# Editing a nanobody against PhnA

The target is the PhnA protein from Myxococcia.

Target sequence: MAKGKDKHNAYQNALQLLGKDLARRAKSKCELSGTPGTLRIFDLEGFGTEPSLDHTLMVCPEVAAHLEHKGLKGAALHYLETAVWSELPVIRRAAVRILEAVDEPWAREAIDNAKMMDANTAEDDEVY

Starting nanobody, numbered sequentially: QVQLQESGGGLVQAGGSLRLSCAVSGSISNIFITGWYRQAPGKQREFVASINLDGDTNYRDSVKGRFTISRDNAKNTVYLQMNSLKPEDTAVYYCNAQAWSPGGSLDPTEYWGQGTQVTVSS

The predicted pose of the binder on its target:
Amino acid sequence: MAKGKDKHNAYQNALQLLGKDLARRAKSKCELSGTPGTLRIFDLEGFGTEPSLDHTLMVCPEVAAHLEHKGLKGAALHYLETAVWSELPVIRRAAVRILEAVDEPWAREAIDNAKMMDANTAEDDEVY
Amino acid sequence: QVQLQESGGGLVQAGGSLRLSCAVSGSISNIFITGWYRQAPGKQREFVASINLDGDTNYRDSVKGRFTISRDNAKNTVYLQMNSLKPEDTAVYYCNAQAWSPGGSLDPTEYWGQGTQVTVSS
Repeated sequence: MAKGKDKHNAYQNALQLLGKDLARRAKSKCELSGTPGTLRIFDLEGFGTEPSLDHTLMVCPEVAAHLEHKGLKGAALHYLETAVWSELPVIRRAAVRILEAVDEPWAREAIDNAKMMDANTAEDDEVY
Repeated sequence: QVQLQESGGGLVQAGGSLRLSCAVSGSISNIFITGWYRQAPGKQREFVASINLDGDTNYRDSVKGRFTISRDNAKNTVYLQMNSLKPEDTAVYYCNAQAWSPGGSLDPTEYWGQGTQVTVSS
């Protein structure tokens, strides 16, 4: 029944309702790099999935570009080595998404560390 | 539709203090972060401090321990207390607010004040 424009508007409205909760979780910093300043919502699932804290995060513009596989220069990616150890599954998942576009031994090791951390923490069935 | 008005800037000797104020008016219900940036001549604007809805604060490393951001929700005003000022702190200080728009994009709308000059003499 809803047209594509109406579904897009509903999706955007749902993300706005989560924005205050995301800003609170993020403590006014990029959830991947820790950079304060301008932040935006990034949704790892995208259109068609009900927005939730389980697959959305607050990120700075540079990290948002990294999540789109843009600007992947090694010095700018140092934060990923820490992000894979986050207690939050959504942060580890976002870090892996960037790392999968980096064809280097250190990125493969970081992905392995994220998998290790996944095994050590609560499973995603308990988190949206 | 959000207006920001800074005040409290001026000339002060090194080691002195100033308190900047930012009065926030207009459609303020969707603001989720407020803060301060600064720009010295010939340099890029840089982050100074921010505060979110829960009172969580962030600071540029070079100002930690000297600057304090705070908020008075009854007055819709954000403050930057600047102590132990150094000549390197000389800049135009800008108030910033980030807000979500209903039905808007993933990028928040940013609002900026006109700036207030802080000059620290040696």

No experiment stands behind these structures or binding outcomes; all are predictions.

## The CDR3 loop

Does P108A make the nanobody a weaker binder of PhnA?

Prediction: No, binding is about unchanged. Pro108 rests against the target's Leu39 and Arg40, whereas alanine only grazes Leu39, so that packing seems dispensable. The starting design remains the parent, the best so far and the base for the next edit.

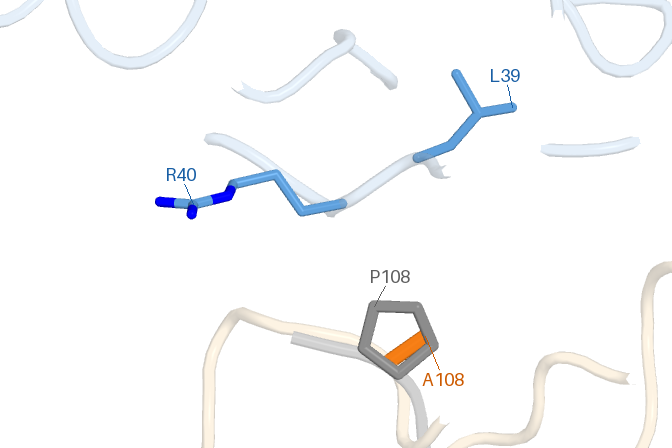
P108A beside target Leu39 and Arg40, with the old side chain gray, the new one orange and target residues blue. These views use one predicted model apiece and draw its polar contacts as dashes; the text counts only contacts that most of the models share.

What consequence does W100L have for binding?

Prediction: Binding becomes stronger. Tryptophan lies against target Gln16, Gly19, Ile41 and Met58; leucine keeps the helix contacts, Gln16 and Gly19. Binder Ser101 loses its hydrogen bond to Gln16, while binder Asn30 and Tyr37 gain bonds to the target's Gln16 and Thr38 backbone, respectively. The smaller side chain may let its neighbors settle better. This design becomes the parent.

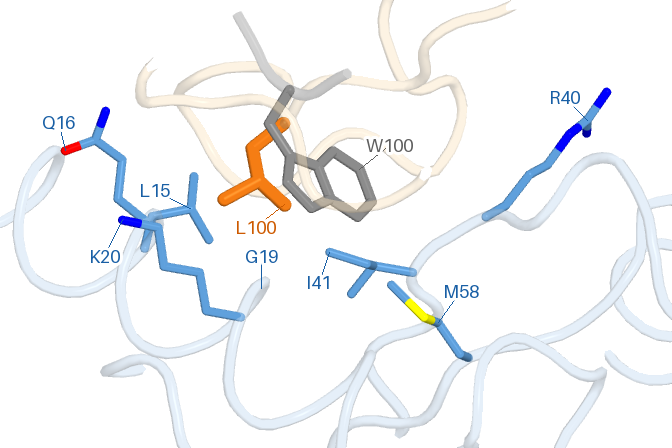
W100L among target Gln16, Gly19, Ile41 and Met58.

If L106K goes in, is the complex more or less stable?

Prediction: Less stable. Leu106 only brushes target Ile41 and Asp43. Lysine meets target Leu15 and forms a backbone-to-backbone hydrogen bond with Ile41, so the contacts do not explain the decline. A charge near hydrophobic residues may be costly. Leucine stays.

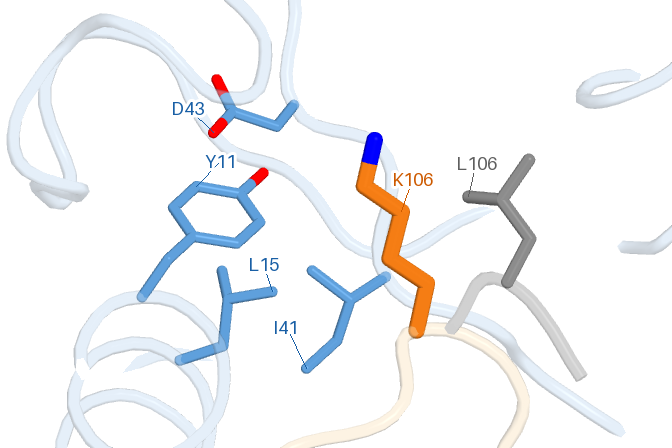
L106K near target Leu15, Ile41 and Asp43, with the old binder laid onto the new pose.

Does E110L weaken binding?

Prediction: No, it strengthens it. Glutamate both touches and hydrogen-bonds to target Thr38; leucine keeps the touch without the bond. A nonpolar side chain may suit threonine's methyl group while avoiding the cost of stripping water from a charge. Elsewhere, binder Leu100 reaches target Lys20, and binder Asn52 loses its bond to target Ala23. The edit is carried forward.

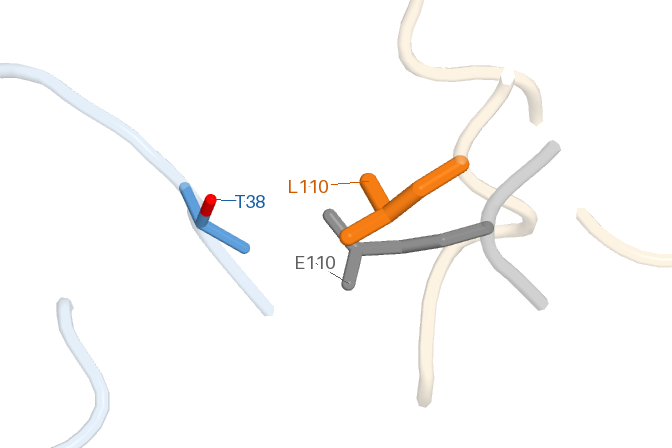
E110L beside target Thr38.

## CDR2 and neighboring CDR1

What does S50T do to binding?

Prediction: Binding becomes weaker. Either residue at this CDR2 position makes only marginal contact with target Ser28, and binder Asn52 even regains its bond to the target's Ala23 backbone. The contacts leave the loss unexplained, and the parent keeps serine.

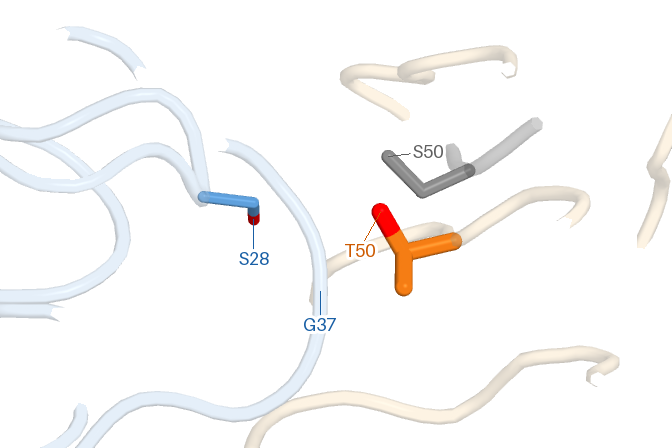
S50T near target Ser28 and Gly37.

With I33N, is the complex more or less stable?

Prediction: About equally stable. In CDR1, isoleucine's packing against target Ser28 and Leu39 gives way to a hydrogen bond with Ser28, while binder Asn58 loses its bond to that serine's backbone. Gains and losses plausibly cancel. The parent stands.

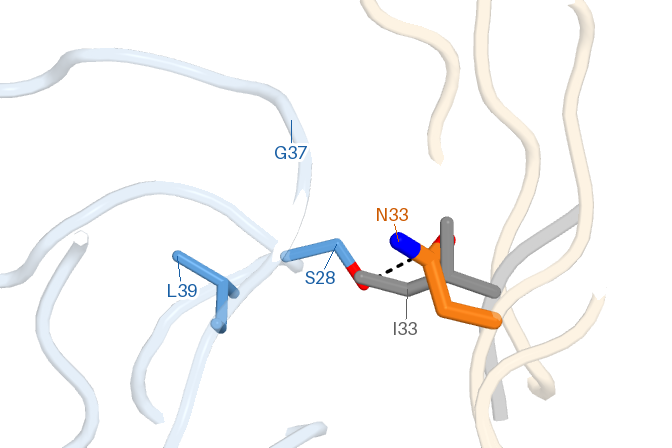
I33N beside target Ser28 and Leu39.

Does L53D make the nanobody a weaker binder?

Prediction: No, a stronger one. Leu53 in CDR2 leans on target Arg24; aspartate instead forms a salt bridge with Lys20 on the same helix. An acid probably suits this positively charged patch. Binder Ile31 also gains a backbone hydrogen bond to Lys20, and binder Phe32 settles against target Gly19 and Lys20. This is the new parent.

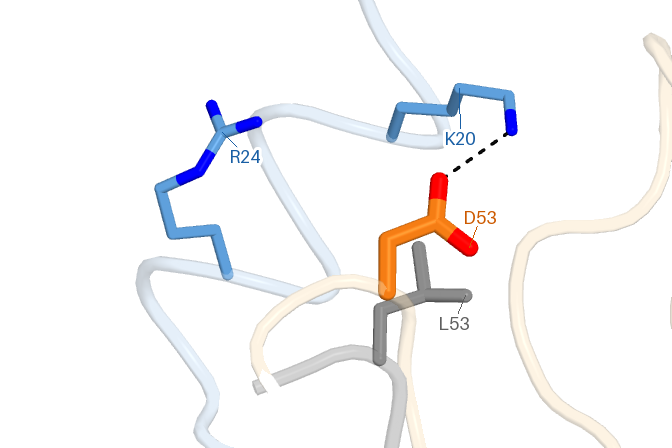
L53D near target Lys20 and Arg24.

What consequence does I33L have for binding?

Prediction: Essentially none. Leucine retains isoleucine's contacts with target Ser28 and Leu39 but gives up Ala23, suggesting that the exact branching matters little here. The edit is not kept.

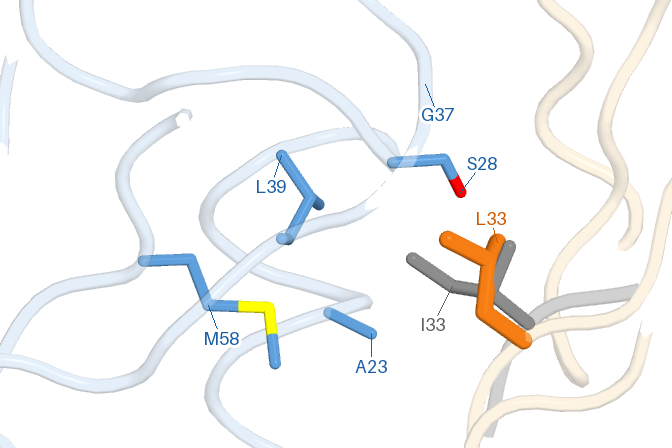
I33L among target Ala23, Ser28 and Leu39.

If D56S goes in, is the complex more or less stable?

Prediction: About equally stable. Asp56 in CDR2 lies against target Lys27, while serine hardly reaches Lys27 or Ser28. Target Lys20 trades its bonds with binder Ile31 and Asp53 for one with the binder's Ser29 backbone, so the Asp53 salt bridge appears replaceable. The parent is unchanged.

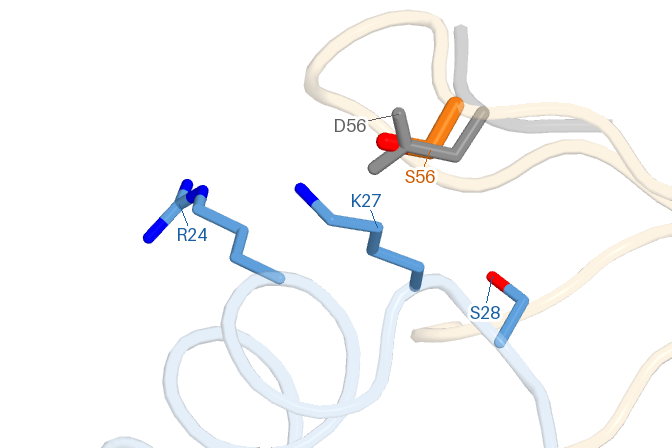
D56S near target Lys27 and Ser28.

Does N58Y weaken binding?

Prediction: Yes, greatly. Asn58 in CDR2 hydrogen-bonds to the backbone of target Lys27 and Ser28 and sits against Lys29 and Pro36. Tyrosine keeps only the Lys29 contact. Its bulky ring probably cannot replace a short amide fitted to this target loop. Asparagine stays.

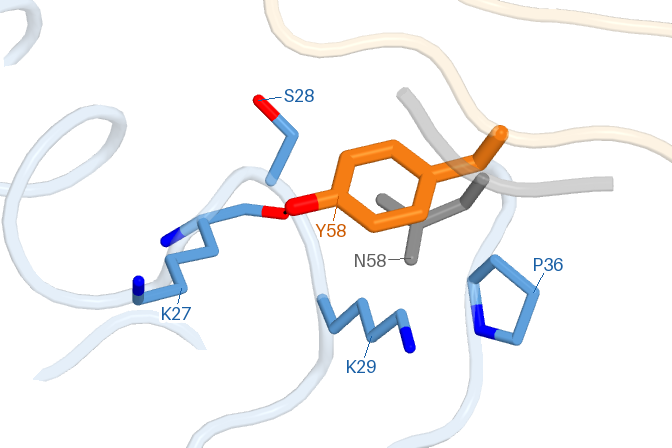
N58Y beside target Lys27, Ser28, Lys29 and Pro36.

## The loops along the target helix

How does G104Q affect binding?

Prediction: Binding becomes weaker. The backbone of Gly104 in CDR3 hydrogen-bonds to target Gln12, which the new glutamine merely skims. Binder Phe32, Ile33 and Tyr37 also lose some packing, despite gains elsewhere. The loop may need glycine's flexibility, and the edit is dropped.

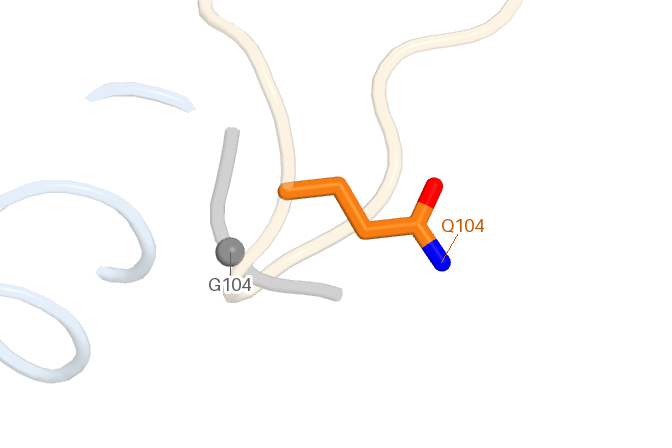
G104Q with the old binder laid onto the new pose and no target residue close enough to draw.

With I33V, is the complex more or less stable?

Prediction: About equally stable. The shorter valine stays against target Ser28 but loses Ala23 and Leu39. As with asparagine and leucine, trimming those contacts seems to cost little. The parent keeps isoleucine.

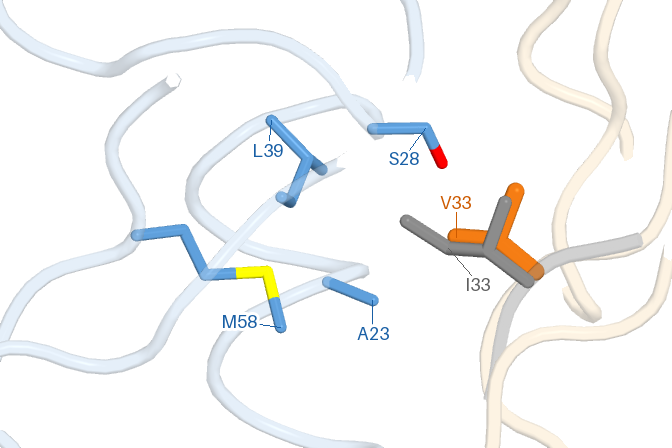
I33V among target Ala23, Ser28 and Leu39.

Does N52Y make the nanobody a weaker binder?

Prediction: Yes, far weaker. In the parent, Asn52 in CDR2 hydrogen-bonds to target Ser28 and the Ala23 backbone. The tyrosine design cannot be placed reliably on the target, so its contacts are unknown. The ring may be too large for this polar site. The parent stands.

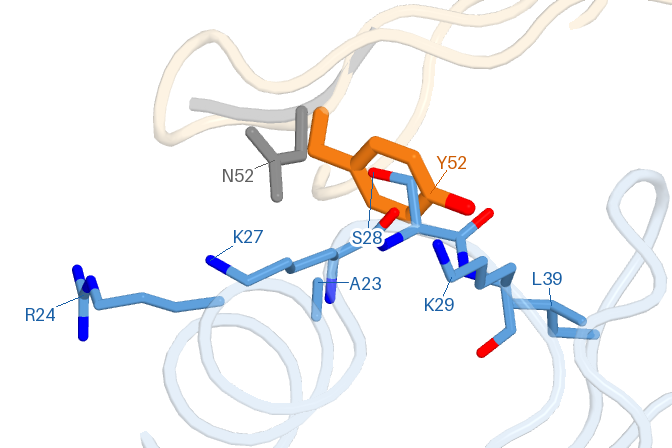
N52Y laid onto the earlier design's pose, near target Ala23 and Ser28.

What consequence does L100W have for binding?

Prediction: Binding becomes weaker. Restoring tryptophan in CDR3 keeps target Gln16 and Gly19 and exchanges Leu15 for Ile41. Some contacts return elsewhere, but binder Phe32 loses target Gly19 and Lys20, and binder Ile31 loses its bond to Lys20. The large ring may hinder CDR1's approach to the helix. Leucine, now favored in two backgrounds, stays.

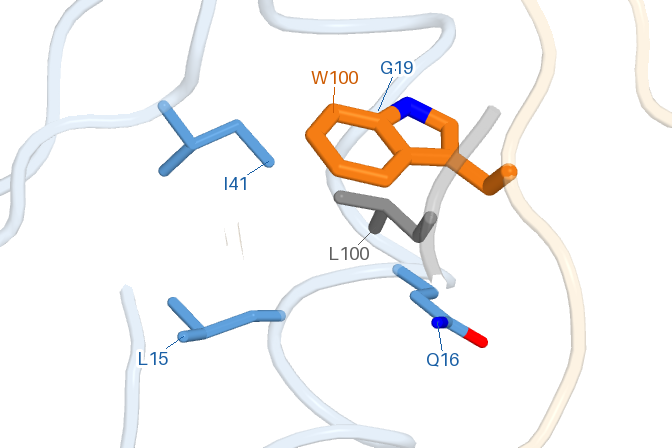
L100W among target Leu15, Gln16, Gly19 and Ile41.

If N30D goes in, is the complex more or less stable?

Prediction: More stable. Asn30 in CDR1 scarcely meets target Gln16, whereas aspartate hydrogen-bonds to it. The similarly sized carboxylate is probably a better acceptor for the glutamine's amide. The edit is kept.

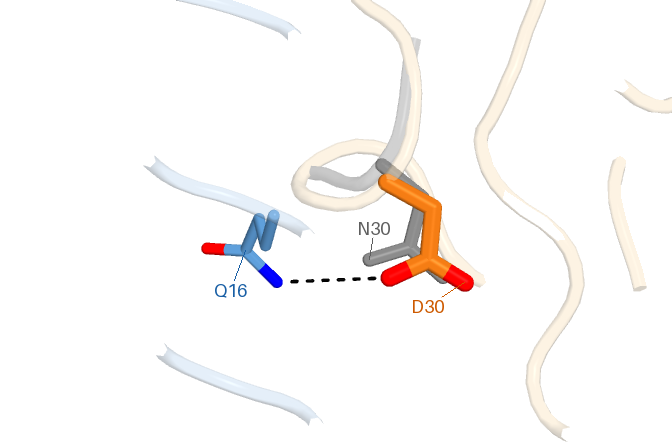
N30D beside target Gln16.

## The whole interface

The best design combines W100L, E110L, L53D and N30D. It is predicted to bind far better than the start, with a confidently modelled interface.

Final sequence: QVQLQESGGGLVQAGGSLRLSCAVSGSISDIFITGWYRQAPGKQREFVASINDDGDTNYRDSVKGRFTISRDNAKNTVYLQMNSLKPEDTAVYYCNAQALSPGGSLDPTLYWGQGTQVTVSS

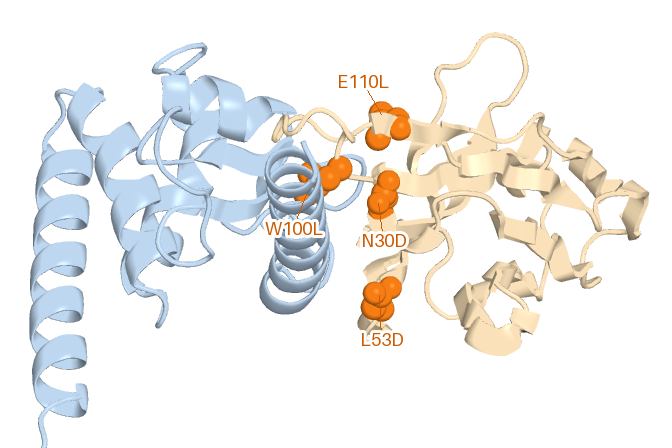
The final complex, with the target pale blue, the binder pale orange and side chains that differ from the start as orange spheres.

What does PhnA want from a binder?

The predictions favor keeping the compact amides of binder Asn52 and Asn58, which bond to the target backbone at Ala23, Lys27 and Ser28. Along the target helix, they favor aspartate at binder positions 30 and 53, facing Gln16 and Lys20. They also favor leucine at binder position 100, which ends up against target Leu15 and Ile41, and at 110, against target Thr38. Binder Phe32, Tyr37, Phe47, Asp54 and Gln98 also line the modelled interface, but their importance is untested.

Binder positions 33, 56 and 108 tolerate the edits tried. The predictions argue against threonine at 50, glutamine at 104, lysine at 106, tryptophan at 100 and, above all, tyrosine at 52 or 58.